# Shaping an antibody interface against a Bacteroidota HTH protein

Target, an HTH domain-containing protein from Bacteroidota: MSLLKYIERARRMDDLIRRRATGGSEEFARRLGISRSVLMENLKDLKEMGAPIQFCETTRTYYYKSEYHL

Starting antibody Fv: VH: QVQLVQSGAEVRKPGASVTVSCKTSGYFSPLSFIVWVRQAPGQGLEWMGVIPFIIGKKYFAQKFKGRVTLTRDTSTSTVFMELSSLRSDDTAIYYCARGQNPTREDRGAYSLVFWGQGTLVTVSS VL: DIVMTQSPLSLPVTPGEAASISCRSSQSLVSSMGNTRLDWYLQKPGQSPQLLIYLVSKRYTGVPHRFSGSGSGTEFTLKISRVEAEDVGVYYCMQLVDGITFGQGTKVEIK

Backbone model:
Amino acid sequence: MSLLKYIERARRMDDLIRRRATGGSEEFARRLGISRSVLMENLKDLKEMGAPIQFCETTRTYYYKSEYHL
Amino acid sequence: QVQLVQSGAEVRKPGASVTVSCKTSGYFSPLSFIVWVRQAPGQGLEWMGVIPFIIGKKYFAQKFKGRVTLTRDTSTSTVFMELSSLRSDDTAIYYCARGQNPTREDRGAYSLVFWGQGTLVTVSS
Amino acid sequence: DIVMTQSPLSLPVTPGEAASISCRSSQSLVSSMGNTRLDWYLQKPGQSPQLLIYLVSKRYTGVPHRFSGSGSGTEFTLKISRVEAEDVGVYYCMQLVDGITFGQGTKVEIK
């Protein structure tokens, strides 16, 4: 997997989370073309970098809890 | 303004390890990545590896796989490159560079826009 | 690995004359996003490298218009229309499609 493929995946994740358009974890992974386990690992990486990511059960999406500048 | 400031020159014996730090200032973007490039005396630029900020997966040039360790400390905005099992032909200037979009209009472009000042590592017996 | 081959490796020029540096890649540099990811860098004597041209032909901020890049696929050219003394240094092409690879460098000198 090339360096830029990983960078572009992170850009897509940020865009979908920011727009509250991810769906649940299975749908989010499917939209990214990755397994759910890889997605959860990438979400953990983002959180460790300080991204305030949460999941909303009502709208079934990941989102940023507070203002996050990428 | 983004600046990359590297640690000072190092002298090592063959078989030792060395760590070079690269502190970035200015605003932090999760889409940025830090690239390590070296330049032996009288030689060209040689890529060693890269550490992206958002995804913790690192990539290395095949030549350096197994000898290079890249880490970061987000609290200090510092990236570290450790090169182990040093040989005399590892004598070089080591640069860090920050990969990012050159302008906001070219969001799909990624280039090595900012470079550190370089760190001389000398390996001699 | 994608191999990047520059020619010439040494380019003595008279001030005010044009200079042309070619770069050839072993594979297409068109990324999965459709961009052609070929950059040019200049390393002036005693300095760190600096970005000149990105995406084949786009000048980075502050780069004089006498620098122009062109090419497609696997063949690329950097041109300096009128070389000035401050243009002395080593020029590198670089790909960022699969890992990172630099050309060998072209040393531009005033003769």
């Amino acid at each position: 997997m090339s360096l830029l493929k990983y960078i572009e995946r992170a850009r897509r994740m940020d865009d979908l989370i920011r727009r509250r358009a991810t769906g649940g974890s299975e749908e989010f992974a499917r939209r990214l073309g990755i397994s759910r386990s890889v997605l959860m690992e990438n979400l953990k990486d983002l959180k460790e970098m300080g991204a305030p990511i949460q999941f909303c059960e009502t709208t079934r999406t990941y989102y940023y809890k507070s203002e996050y500048h990428l | 303004q983004v600046q990359l400031v590297q640690s000072g020159a190092e002298v090592r014996k063959p078989g030792a390890s060395v760590t070079v730090s690269c502190k970035t200032s200015g605003y932090f973007s999760p889409l940025s990545f830090i690239v390590w490039v070296r330049q032996a005396p009288g030689q060209g630029l040689e890529w060693m590896g890269v550490i992206p900020f958002i995804i913790g997966k690192k990539y290395f040039a095949q030549k350096f796989k197994g000898r290079v360790t890249l880490t970061r400390d987000t609290s200090t905005s510092t990236v570290f490159m450790e090169l182990s099992s040093l040989r005399s032909d590892d004598t070089a200037i080591y640069y860090c560079a920050r990969g990012q979009n050159p302008t906001r209009e070219d969001r799909g472009a990624y280039s090595l826009v900012f470079w550190g000042q370089g760190t001389l590592v000398t390996v001699s017996s | 690995d994608i191999v990047m081959t520059q020619s010439p490796l040494s380019l003595p020029v008279t001030p005010g004359e044009a200079a042309s540096i070619s770069c050839r890649s072993s594979q297409s540099l068109v990324s999965s996003m459709g961009n052609t990811r070929l950059d040019w860098y200049l390393q002036k004597p005693g300095q760190s490298p600096q970005l000149l041209i990105y995406l084949v032909s786009k000048r980075y901020t502050g780069v004089p218009h006498r620098f122009s890049g062109s090419g497609s696929g696997t063949e690329f050219t950097l041109k300096i229309s009128r070389v000035e003394a401050e243009d002395v240094g080593v020029y590198y092409c670089m790909q960022l499609v699969d890992g990172i690879t630099f050309g060998q460098g072209t040393k531009v000198e005033i003769k």

The site comprised helical target residues L3, L4, Y6, I7, E8, A10, R11, D45, E48 and M49, together with loop residues M1, S2, Y68, H69 and L70. It thus mixed hydrophobic side chains with charged ones.

All structures and binding outcomes here were computed, and none was measured. Antibody residues are labelled heavy or light and numbered sequentially along each chain; unlabelled residues belong to the target. Each variant was made from, and compared with, the best design so far, called the template. The first template was the starting Fv, which the model could not place reliably on the target.

## 1. Heavy Y59I

Heavy Y59I was predicted to be neutral. It exchanged an aromatic ring in CDR-H2 for a branched aliphatic group, but the binding mode stayed unresolved and the template was unchanged.

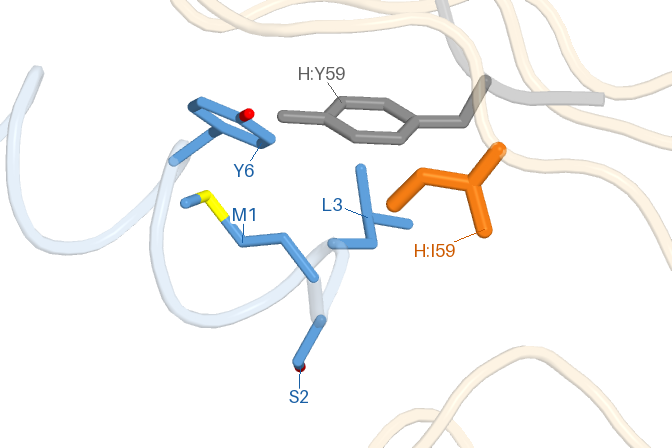
Heavy Y59I with target M1, S2, L3 and Y6; close-ups show the old side chain in gray, the new one in orange and target residues in blue. Each close-up shows one of several predicted models, with close polar atoms joined by dashes; the description keeps to bonds found in a majority of the models.

## 2. Heavy S29W

With heavy S29W, the prediction stayed level. Tryptophan offered CDR-H1 far more nonpolar surface than serine, yet no dependable complex emerged, and the mutation was dropped.

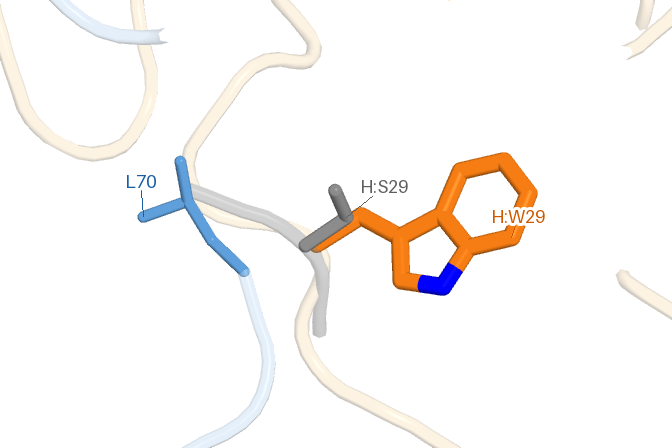
Heavy S29W with target L70.

## 3. Light M33F and L96I

Together, light M33F and L96I made no appreciable difference to predicted binding. The model did now place the antibody, with light F33 in CDR-L1 against E8 and light I96 in CDR-L3 grazing L3 and L4. A defined pose was not enough to displace the template.

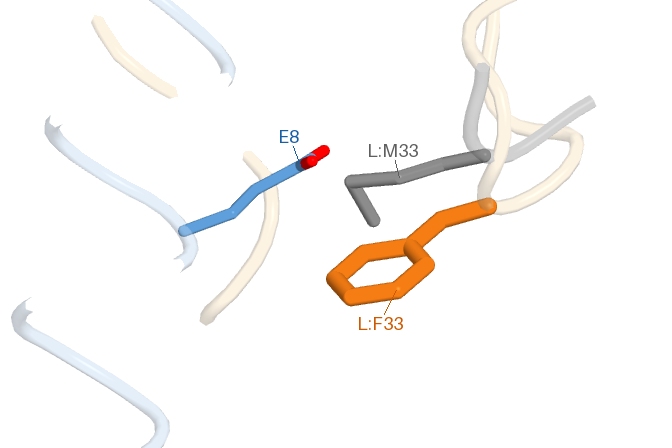
Light M33F with target E8.

## 4. Heavy F28L and I54V

Heavy F28L with I54V came out even in the prediction. Both side chains became smaller while staying hydrophobic. In the pose that appeared, heavy L28 in CDR-H1 lay against M49, and heavy V54 in CDR-H2 met D45 and M49. Although methionine suits such nonpolar partners, the pair was not adopted.

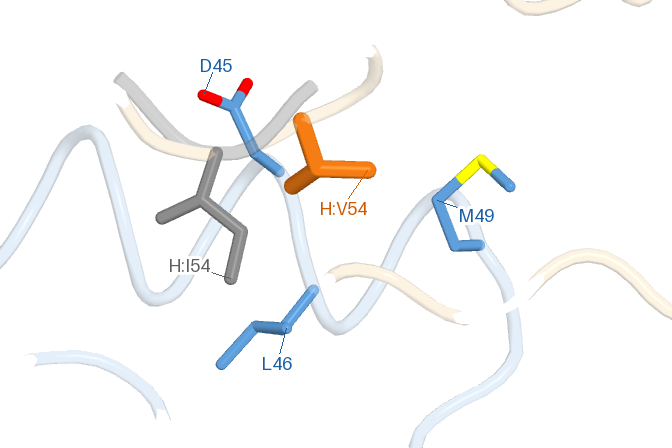
Heavy I54V with target D45, L46 and M49, the old binder laid onto the new pose.

## 5. Light D98W

Light D98W left the antibody about as likely to bind, by the model. Replacing a negative charge in CDR-L3 with a large ring did not settle the binding mode, so the starting Fv remained the template.

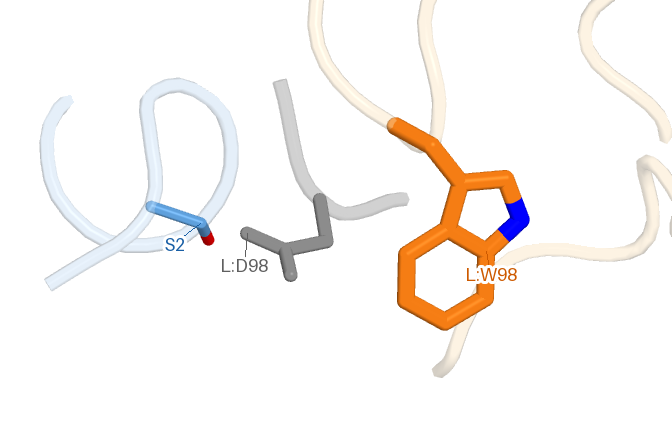
Light D98W with target S2.

## 6. Heavy F28L and light L96I

Heavy F28L combined with light L96I came out ahead in the prediction and became the template. In the now defined complex, light I96 rested against L4, a hydrophobic match, while heavy L28 made no consistent contact with the target.

Each mutation had appeared earlier with another partner and brought no gain. Neither was tested alone, so the credit belonged to the pair. Heavy L28 may have acted indirectly, through the shape of CDR-H1.

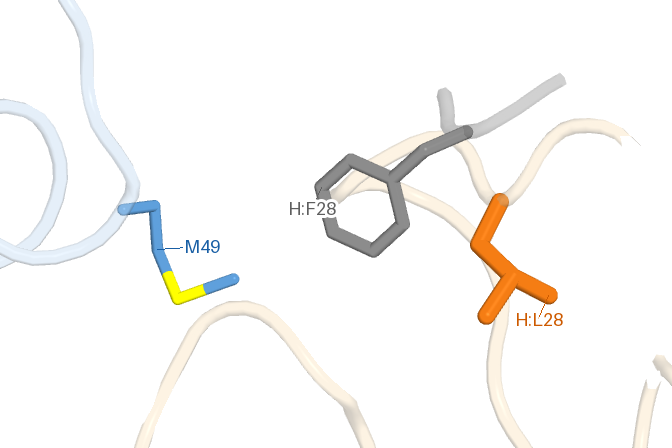
Heavy F28L with target M49.

## 7. Heavy L31Y and light I96W

The predicted effect of heavy L31Y plus light I96W was negative. In the template, heavy L31 of CDR-H1 nestled against I7, R11 and L70, and light I96 touched L4. With aromatic rings at both positions, the model lost a reliable pose. Crowding was a plausible cause, though either mutation could have been responsible. Both were discarded.

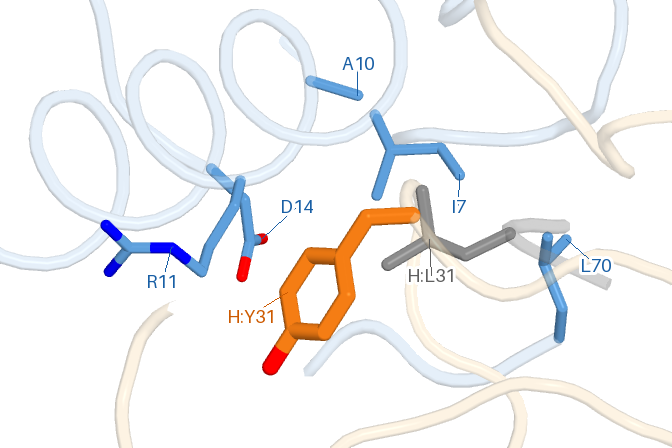
Heavy L31Y with target I7, A10, R11, D14 and L70.

## 8. Light N35Y

Light N35Y proved neutral in the prediction and was not kept. Neither side chain at this CDR-L1 position engaged the target steadily. Elsewhere, heavy Y59 gained contact with S2 and heavy N101 hydrogen-bonded to R11, while heavy Y110 lost its hydrogen bond to E8, with no net benefit.

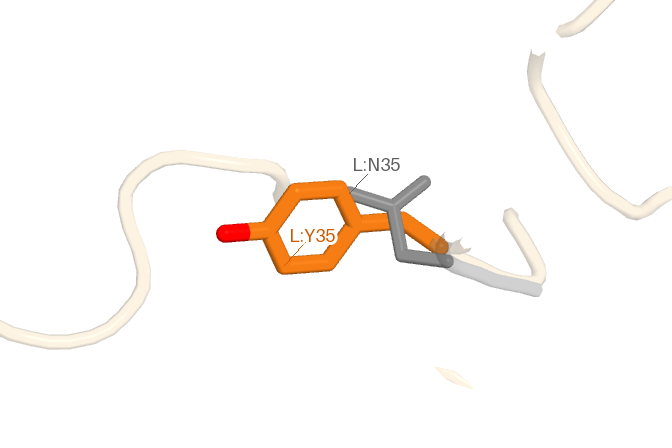
Light N35Y, with no target residue near enough to draw.

## 9. Heavy F33N and light M33Y

The variant carrying heavy F33N and light M33Y was less likely to bind, by the model, and was rejected. Heavy F33 in CDR-H1 had covered L3, L4 and I7, whereas light M33 only brushed E8. Afterwards the pose became uncertain. Giving that hydrophobic patch a small polar amide in place of a ring was the likelier cause, although the mutations were not separated.

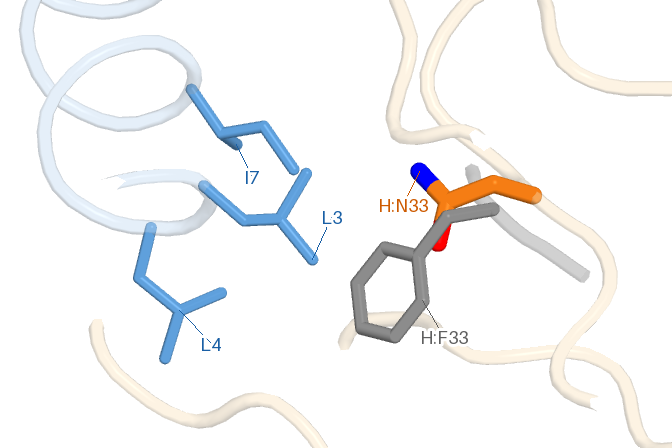
Heavy F33N with target L3, L4 and I7, the variant laid onto the earlier design's pose.

## 10. Heavy L31T

Heavy L31T was predicted to be deleterious, and the template stood. Leucine's contacts with I7, R11 and L70 gave way to an unresolved complex. This mutation came alone, so it showed that the position mattered. Threonine, shorter and more polar, probably could not fill the largely nonpolar space.

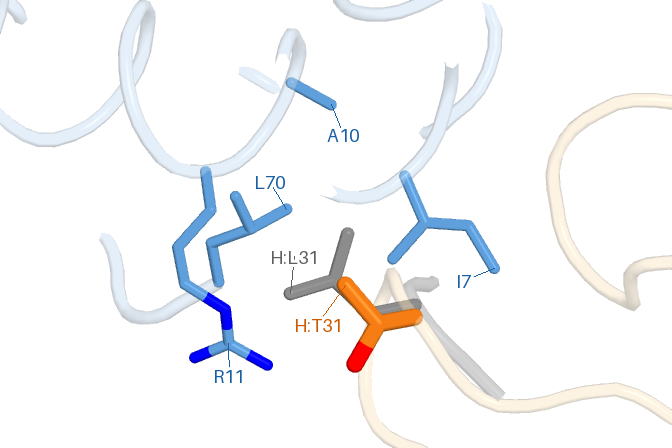
Heavy L31T with target I7, A10, R11 and L70, the variant laid onto the earlier design's pose.

## 11. Light G99N

For light G99N, the predicted effect was negligible. Neither glycine nor asparagine at this CDR-L3 position held a contact with the target. Heavy Y59 again reached S2 and heavy N101 again bonded to R11, but these additions did not earn a change of template.

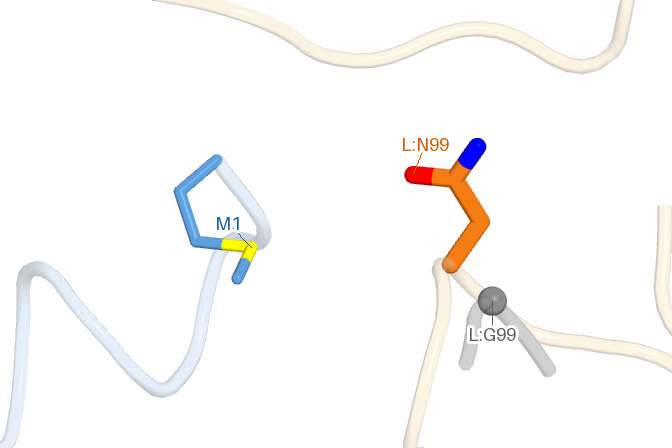
Light G99N with target M1.

## 12. Heavy L31I

Heavy L31I tied with the template in the prediction and was not carried forward. Isoleucine preserved the contacts with I7, R11 and L70, suggesting that an aliphatic group of leucine's size was what fitted here.

Around it, heavy P30 gained contact with L46 and heavy F53 with M49, and heavy I55 formed a backbone hydrogen bond with D45. Meanwhile heavy Y110 lost its packing against E8, and light I96 against L4.

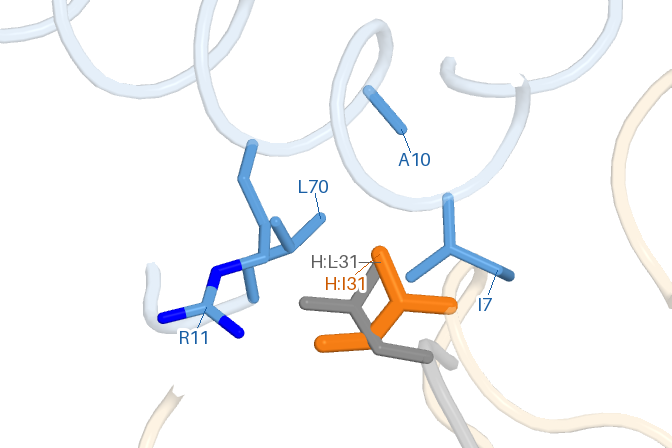
Heavy L31I with target I7, A10, R11 and L70.

## 13. Heavy S29W and Y59V

Heavy S29W together with Y59V came out behind in the prediction and was set aside. Heavy S29 had only skimmed L70, while heavy Y59 leaned on L3; the variant had no trustworthy pose. Valine may have been too short to reach L3, or tryptophan too bulky. The earlier neutral results at these positions could not decide this, because that template had no defined pose to lose.

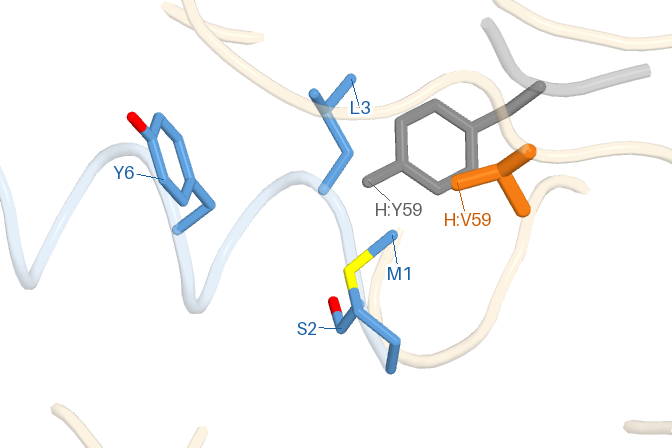
Heavy Y59V with target M1, S2, L3 and Y6.

## 14. Heavy L31H and light D98W

Combining heavy L31H with light D98W had a negative predicted effect, so neither was retained. The model could no longer place the antibody with confidence. Heavy L31 had contacted I7, R11 and L70, whereas light D98 had no regular partner on the target. A polar ring fitting poorly at heavy position 31 would agree with the other substitutions there, but the tryptophan could also have contributed.

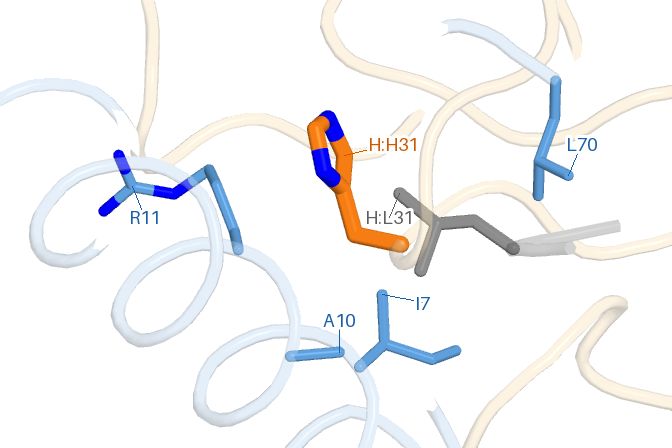
Heavy L31H with target I7, A10, R11 and L70.

## 15. Heavy F53P

Heavy F53P fell behind in the prediction and was dropped. The phenylalanine had made only glancing contact with M49, which hardly explained why the pose became unreliable. Proline restricts the backbone and removes its amide hydrogen, so it may have distorted CDR-H2.

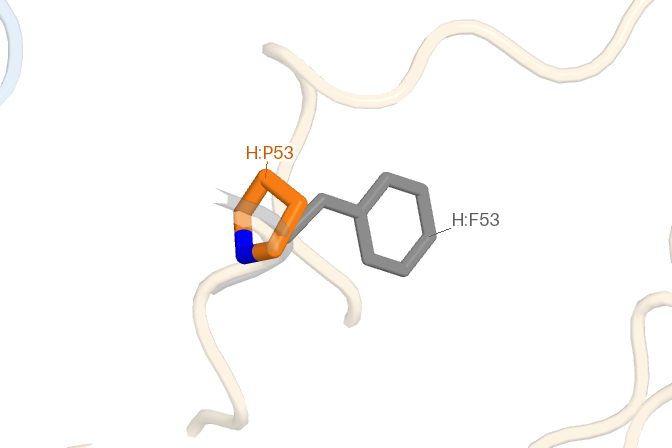
Heavy F53P laid onto the earlier design's pose, with no target residue near enough to draw.

## 16. Heavy P52L

Heavy P52L was predicted to be strongly beneficial and became the template. Proline at this CDR-H2 position had touched L3; leucine kept that contact and also reached Y6. Its longer nonpolar side chain probably fitted this surface more fully, and removing proline may have freed the loop.

The pose shifted as well. Heavy L31 moved from I7 and R11 to A10 and M49, heavy I55 settled against D45, and heavy Y27 lost its hydrogen bond to the backbone of H69. The gain therefore belonged to one mutation, but probably reflected a wider rearrangement.

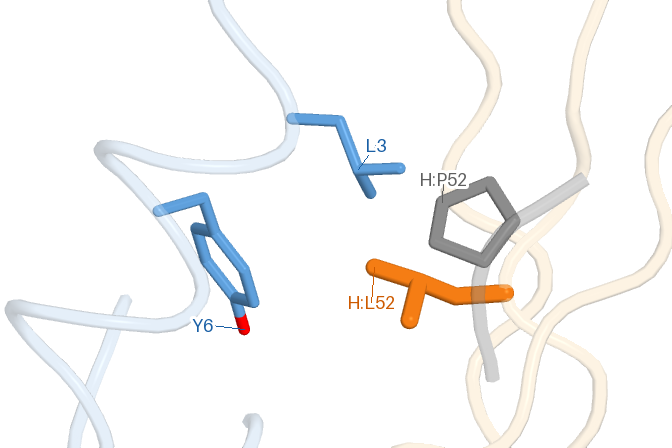
Heavy P52L with target L3 and Y6.

## The resulting design

The best design carried heavy F28L, heavy P52L and light L96I. It came out far ahead of the start in the prediction, with a confidently modelled interface.

Final sequence: VH: QVQLVQSGAEVRKPGASVTVSCKTSGYLSPLSFIVWVRQAPGQGLEWMGVILFIIGKKYFAQKFKGRVTLTRDTSTSTVFMELSSLRSDDTAIYYCARGQNPTREDRGAYSLVFWGQGTLVTVSS VL: DIVMTQSPLSLPVTPGEAASISCRSSQSLVSSMGNTRLDWYLQKPGQSPQLLIYLVSKRYTGVPHRFSGSGSGTEFTLKISRVEAEDVGVYYCMQIVDGITFGQGTKVEIK

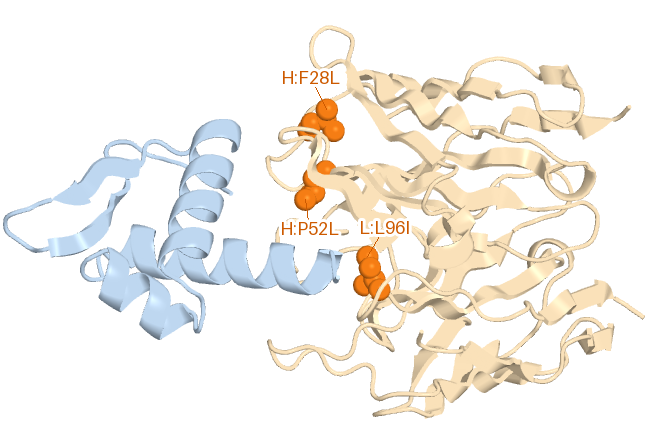
The whole final complex, with the target in pale blue, the binder in pale orange and side chains that differ from the start as orange spheres.

## What the predictions favored

The predictions favored a hydrophobic core supplied by the heavy chain. Heavy F33 covered L3 and I7, heavy V50 and Y59 also met L3, and the leucine at heavy position 52 spanned L3 and Y6. Heavy P30, L31, I54 and I55 surrounded M49, with the first two also reaching L70. Heavy position 31 appeared to need a medium aliphatic side chain, leucine or isoleucine.

Polar partners lined the edge, though their individual value went untested. Light R37 formed a salt bridge with E8, to which light S31 and S32 hydrogen-bonded. R11 made hydrogen bonds with heavy Y110 and, through backbone, with heavy R107, despite the nearness of the two positive charges.

The clearest things to avoid were threonine at heavy position 31 and proline at heavy position 53. Paired mutations also argued, less firmly, against rings at heavy position 31 and against shrinking heavy F33 or Y59. Changes at light positions 35 and 99, which lacked steady target contacts, offered no predicted gain.